# Interface substitutions in a minibinder against a Streptomyces response regulator

The target was a response regulator from Streptomyces.

Target sequence: MLVVDDEPHLREQLTQTFLLAGYRVTCAAGGVQALNAAVAEPPDLVVLDVGLPDIDGWEVARQLRRLGRGGPVLFLTTGPAPTEADDPLGEFGGRTGDARIPKPLRLEEVVRRASEALAAENAEGG

Starting binder sequence: SEDERRERRMYEAFEEFFREYQRFRRNAEDASPEERRLMRELVDIVTEIYLEAMEYFERRRRERQ

The two are predicted to dock like this:
Amino acid sequence: MLVVDDEPHLREQLTQTFLLAGYRVTCAAGGVQALNAAVAEPPDLVVLDVGLPDIDGWEVARQLRRLGRGGPVLFLTTGPAPTEADDPLGEFGGRTGDARIPKPLRLEEVVRRASEALAAENAEGG
Amino acid sequence: SEDERRERRMYEAFEEFFREYQRFRRNAEDASPEERRLMRELVDIVTEIYLEAMEYFERRRRERQ
């Protein structure tokens, strides 16, 4: 799986949580790093902060989807329901397996949602 | 190595390109639907070419293993 967050403490916390849950974890501190990581080793799940400094997370997910290089995305969000500017594709539940998890994060919930997203993706062949 | 220098230059150029694209998006309230479409097509093409180049460098690293 790929964990993308520019905040180093949260990124480390997510990484350790998923490592303890038995995942192999690749990290990225930004959107370009996330795209590079997905090319080097396509993940089966992405945990993705929308508030990245270089590329917003919605755009990262769009690029990963367009290029077939990502699997389901768990978006880490900080606000109320996204506006058009937050989700330019207008697809807040339009992708199989995608989910939004509001901050502050409950790490047990993030792990549970990741497991559910992978189970749904595998049922669809992906 | 020369591959590593080329790869880094492309990474940095792509970062700068995407930063300019995000700036365009944030300031695109006056942009026509056609201008927004063309910019989207541009970012899609540049991203695809960039990632193909990164795959090339990754294959070369693996071949040296």

All structures and binding effects described here were predicted computationally, and none was measured in an experiment.

## The nonpolar surface from target V32 to A40

The first mutant carried L51M/E58V in binder helix 2. In the starting design, L51 lay against target L35 and V39, while E58 had no stable partner. The mutant ranked higher and became the parent. M51 kept the leucine's contacts and also reached target L67 and R69, V58 met target A40, and binder M54 settled against target V39. Broader nonpolar coverage probably helped, although neither substitution was tested alone.

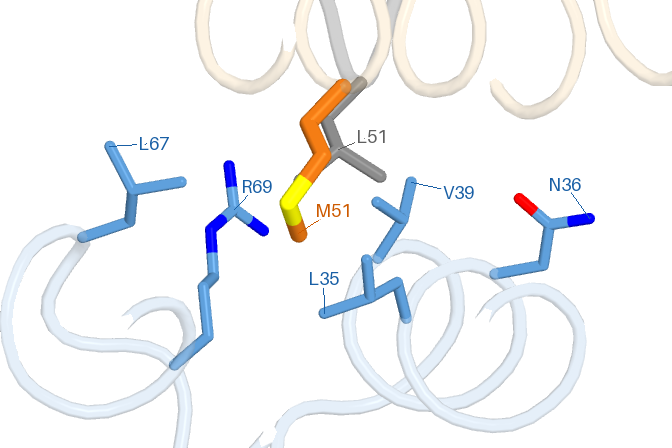
Binder L51M, with the old side chain gray, the new one orange, and target L35, N36, V39, L67 and R69 blue. Only one of the repeated predictions is pictured each time, with dashes for its possible hydrogen bonds; a bond that most other predictions lack is treated as absent in the text.

Y11F/E48I altered both binder helices. Y11 had touched target V32 and N36, and E48 had formed a salt bridge with target R66 while resting on L67. The result was a large predicted loss. F11 preserved the tyrosine's contacts, but I48 only grazed R66 and L67, suggesting that the missing polar partner for R66 was the greater cost.

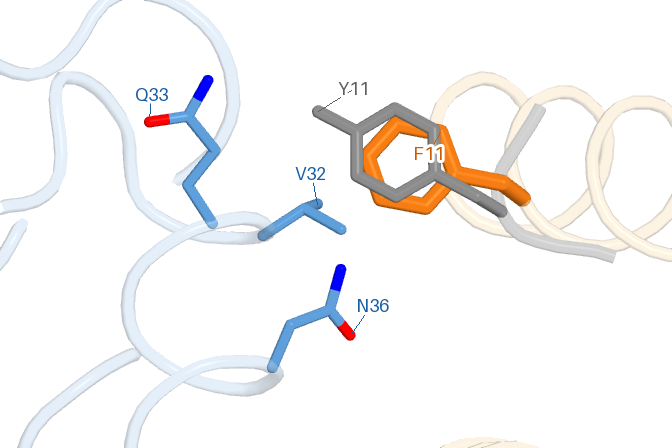
Binder Y11F beside target V32, Q33 and N36.

In F14L/E55V, the original phenylalanine had covered target V32 and L35, and the glutamate had touched target V39 and paired with R69. This mutant scored far below the parent. L14 retained only V32, and V55 only V39. Losing the L35 contact and the salt bridge, with nothing gained in return, may account for the drop.

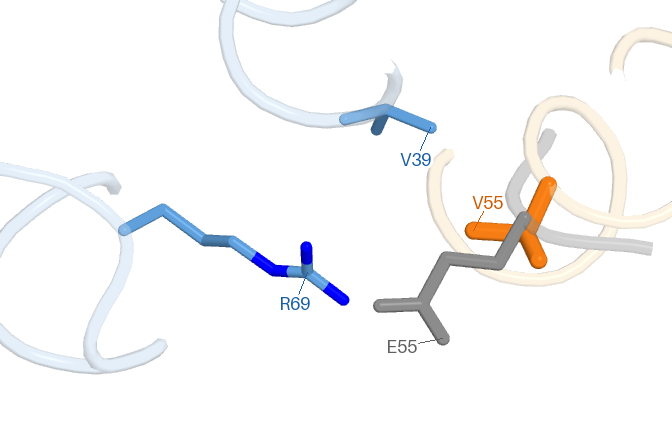
Binder E55V with target V39 and R69.

## The basic patch at target R62 and R66, and its neighbors

R25K/D44S changed two charged binder positions. R25 had formed salt bridges with target D56 and E59. D44, though near the like charge of E59, had paired with target R62 and R66, hydrogen-bonded to Q63 and made a backbone hydrogen bond with R66. The mutant ranked far lower and could not be placed reliably on the target. Serine lacks the charge that suits the arginines, a plausible cause, but lysine may also have replaced R25 poorly.

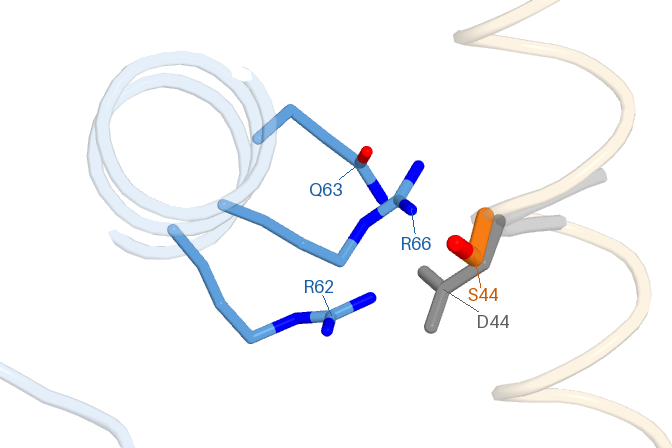
Binder D44S, laid onto the parent's pose, with target R62, Q63 and R66.

Y50V/E55G/V58I replaced the binder's hydrogen-bond partner for target N36, its glutamate at target V39 and R69, and its valine on target A40. The ranking was essentially unchanged, and the parent was retained. V50 made no lasting contact and G55 hardly reached V39, but I58 covered both V39 and A40. Binder F14, E15 and M54 gained contacts with target I55, D54 and L35, respectively, while binder Y11 left N36. The added packing may have offset the lost polar bonds.

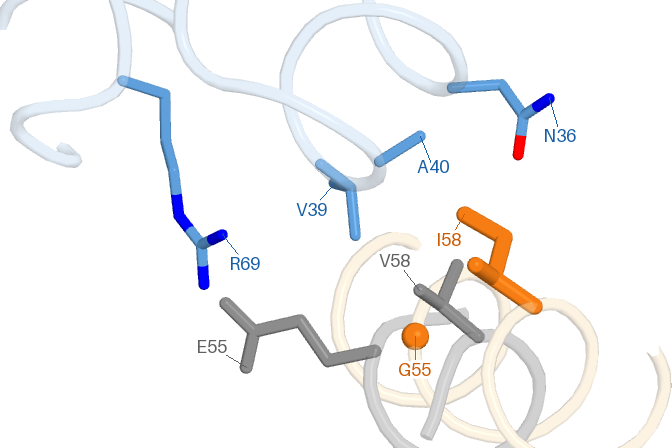
Binder V58I and E55G near target N36, V39, A40 and R69.

The next mutant was E15M/D44Q/E55Y. Binder E15 had rested on target V32 near D54, D44 had engaged target R62, Q63 and R66, and E55 had met target V39 and R69. A large predicted loss followed, with no dependable binding geometry. Neutralizing D44 was a possible cause, inseparable here from the other substitutions.

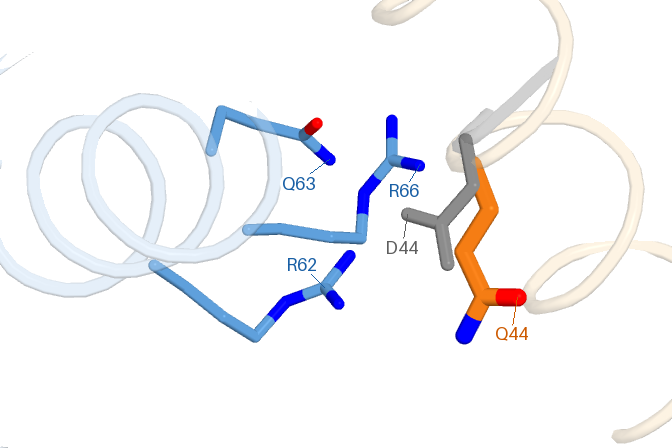
Binder D44Q, superimposed on the parent's pose, beside target R62, Q63 and R66.

R25K/D44E conserved the charges of the binder residues that had paired with target D56 and E59 and with target R62 and R66, respectively. It scored far below the parent, and its position on the target was uncertain. Charge alone therefore seemed insufficient: the short reach of aspartate, the guanidinium group of arginine, or both probably mattered.

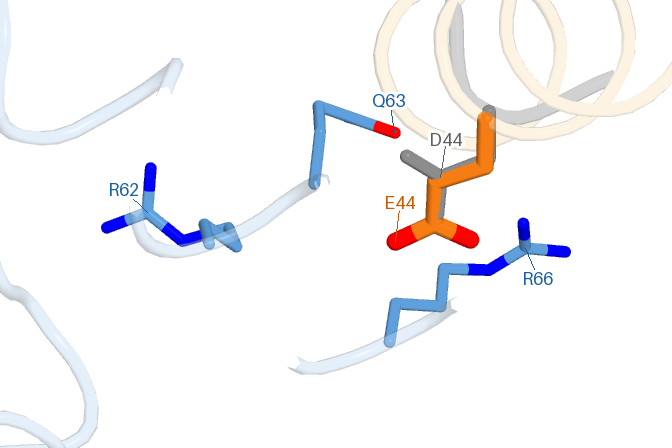
Binder D44E with target R62, Q63 and R66.

## Target N36 and the surface toward I55

Y50M/E55L exchanged the binder tyrosine bonded to target N36 and the glutamate beside target V39 and R69. The predicted loss was large. M50 lay on target V32 and L35, while L55 kept only V39. Binder F14 lost both V32 and L35, and binder F18 shifted from target E59 to V32. Despite some new packing elsewhere, methionine may have disturbed helix 1 by taking over the surface that F14 had occupied.

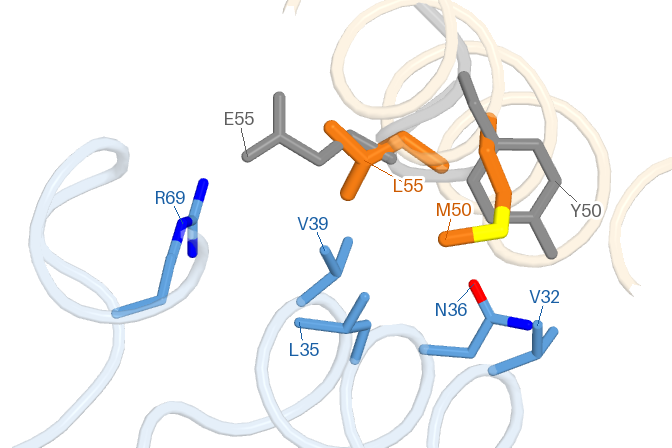
Binder Y50M and E55L with target V32, L35, N36, V39 and R69.

Y50G/M51L removed the binder side chain facing target N36 and restored leucine where methionine had spanned target L35, V39, L67 and R69. This combination ranked far lower than the parent. G50 had no stable partner, and L51 touched L35, N36 and V39 without reaching L67 or R69. Binder F14, F18 and E48 also lost target L35, E59 and L67, respectively, which suggested loosening along both helices.

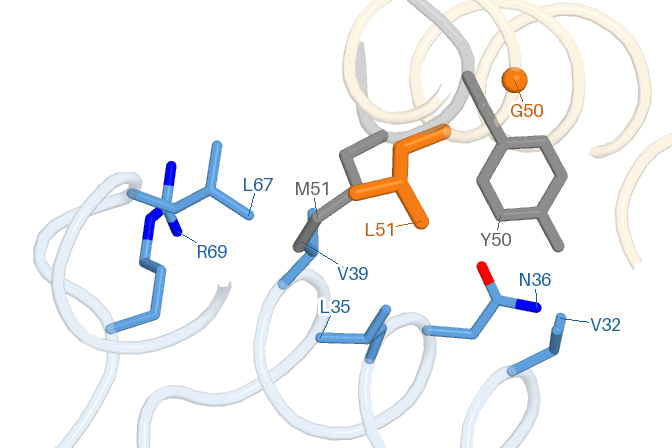
Binder M51L and Y50G among target V32, L35, N36, V39, L67 and R69.

F14L/F18S replaced two aromatic rings in binder helix 1, the first on target V32 and L35 and the second on target I55 and E59. The mutant scored below the parent. L14 held only V32, and S18 only I55. Binder R25 traded E59 for target E91, binder Y21 also bonded to E91, and binder Y11 reached target Q33. These additions apparently did not make up for the reduced nonpolar packing.

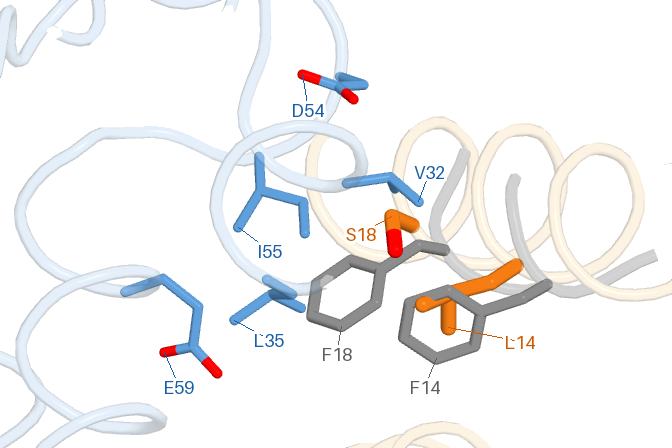
Binder F18S and F14L against target V32, L35, D54, I55 and E59.

R25H/Y50F/E55R changed the binder's polar partners for target D56 and E59, for N36 and for R69, respectively. It gave a large predicted loss. H25 made no persistent contact, and R55, still on target V39, brought a positive charge close to R69. F50 touched N36 without a hydrogen bond and spread onto target V32 and L35, which binder F14 lost, as it had alongside M50. Broken salt bridges, repulsion and displacement of F14 could each have contributed.

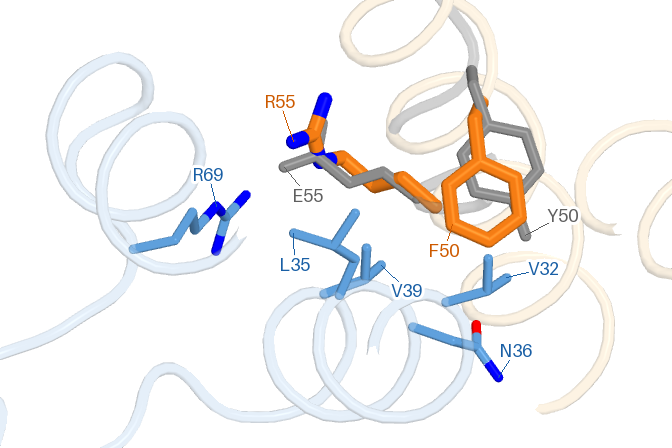
Binder Y50F and E55R with target V32, L35, N36, V39 and R69.

## Target R66, I55 and the adjoining nonpolar face

E29G/E48S involved a binder loop glutamate with no stable target contact and the helix 2 glutamate that had paired with target R66 and touched L67. The mutant scored above the parent and replaced it. G29 likewise stayed free of the target, while S48 hydrogen-bonded to R66. Taken with the E48I mutant, this suggested that a polar partner sufficed there without a charge. The contacts did not explain the gain itself, which might have come from a more flexible loop.

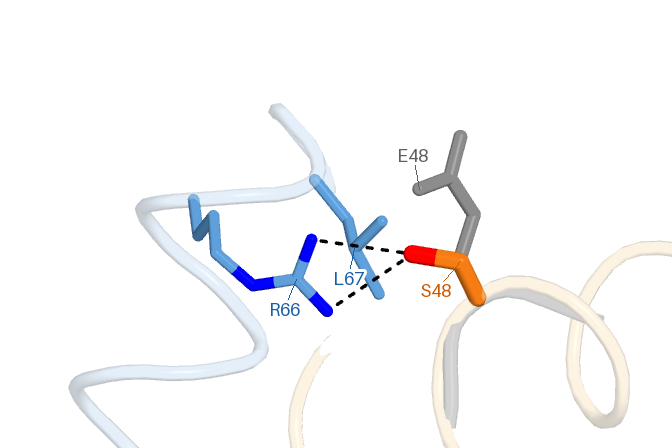
Binder E48S beside target R66 and L67.

M10L/F18L/Y50H came next. Binder M10 had lacked a stable partner, F18 had lain on target I55 and E59, and Y50 had bonded to target N36. The outcome was a predicted gain, and all three substitutions were carried forward. L10 remained out of contact, L18 touched target V32 and I55, and H50 kept the N36 hydrogen bond. Binder R19, Y21 and Q22 gained packing against target D54, E59 and D56, respectively. The smaller side chains may have let helix 1 sit closer, though their individual effects were unresolved.

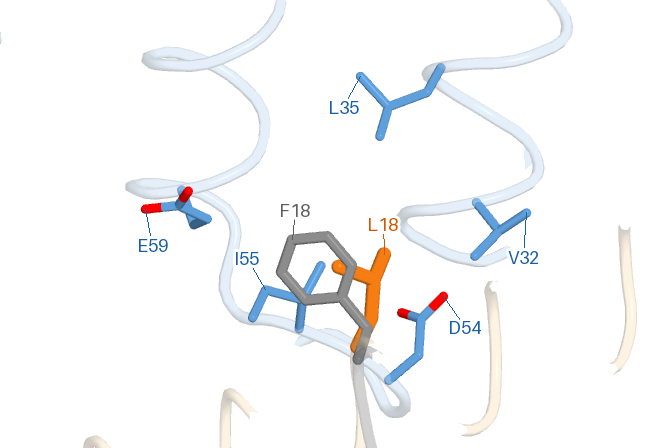
Binder F18L with target V32, L35, D54, I55 and E59.

In Y21F/M54I, the binder tyrosine had rested on target I55 and E59, and the methionine on target N36 and V39. The mutant ranked far lower, and no reliable complex emerged to show why. Either the missing hydroxyl or the exchange of flexible methionine for β-branched isoleucine could have been responsible.

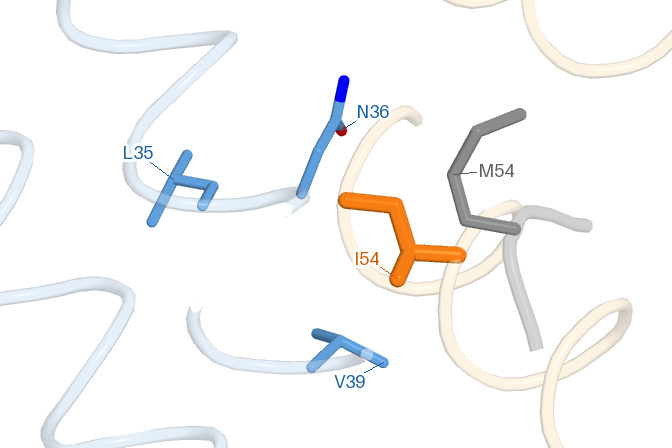
Binder M54I near target L35, N36 and V39.

Q22I/M51S/E55W spanned both binder helices. Q22 had touched target I55 and hydrogen-bonded to D56, M51 had covered target L35, V39 and L67, and E55 had met target V39 and R69. The mutant scored far below the parent, with its placement unresolved. Removing polar partners while putting a small polar residue against a hydrophobic patch was a plausible explanation.

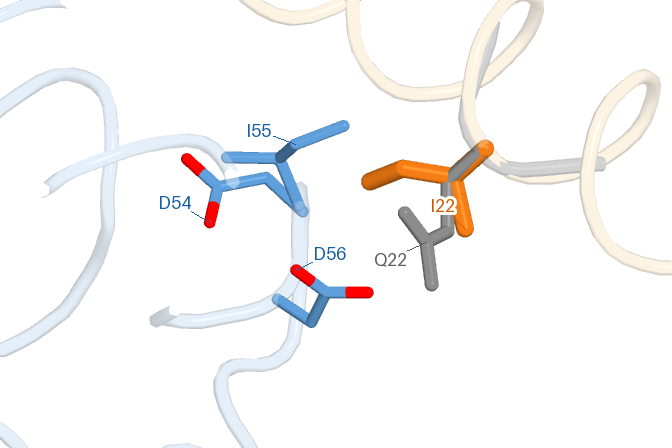
Binder Q22I, laid onto the parent's pose, with target D54, I55 and D56.

F14R/L42K/I49R placed positive charges at the binder position covering target V32 and L35 and at two positions without stable target contacts. It ranked about level with the parent, which was kept. K42 and R49 found no lasting partners, and R14 retained only V32, which binder Y11 and E15 no longer touched. Binder F17, however, reached target L35 and I55, and binder Y21 bonded to the backbone of target D56. F17 may thus have supplied coverage that the F14L mutants lacked.

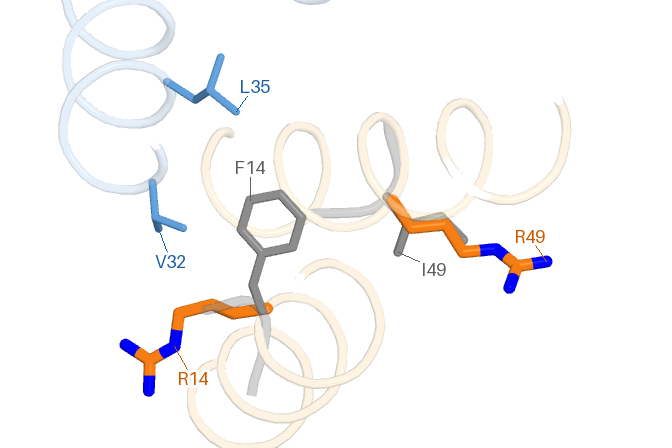
Binder F14R and I49R with target V32 and L35.

## The interface as a whole

The best design combined M10L/F18L/E29G/E48S/Y50H/L51M/E58V. It ranked far higher than the starting design, and its interface was predicted with confidence.

Final binder sequence: SEDERRERRLYEAFEEFLREYQRFRRNAGDASPEERRLMRELVDIVTSIHMEAMEYFVRRRRERQ

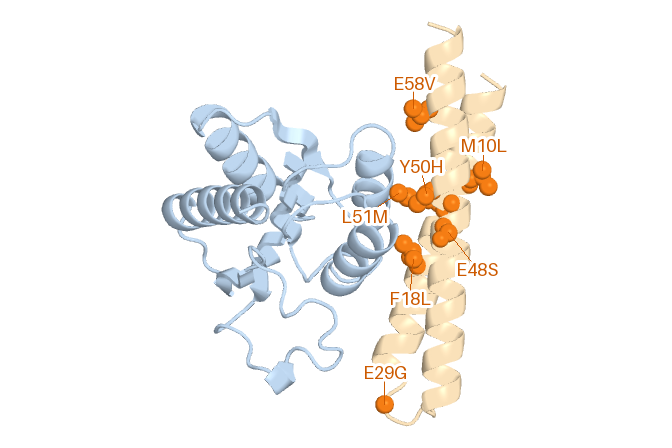
The final complex, with the target pale blue, the binder pale orange and side chains that differ from the start shown as orange spheres.

The predictions favored a binder that covered the target's nonpolar surface at V32, L35, V39, A40, I55 and L67. Binder Y11, F14, L18 and Y21 did this from helix 1, and the flexible M51 and M54, with the compact V58, did so from helix 2. Around that surface, they favored matched polar side chains on the binder: aspartate at 44 for target R62, Q63 and R66, glutamine at 22 and arginine at 25 for target D56, a hydrogen-bond acceptor at 48 for target R66, and histidine or tyrosine at 50 for target N36.

The changes to avoid, all inferred from combined substitutions, were replacing binder R25 and D44 even with like charges, shortening M51, altering Y21 and M54 together, making position 48 hydrophobic, and crowding F14 with a large nonpolar residue at 50. Binder F14, the hydrogen bond from position 50 and the salt bridge from E55 to target R69 appeared dispensable only in mutants that gained compensating packing elsewhere.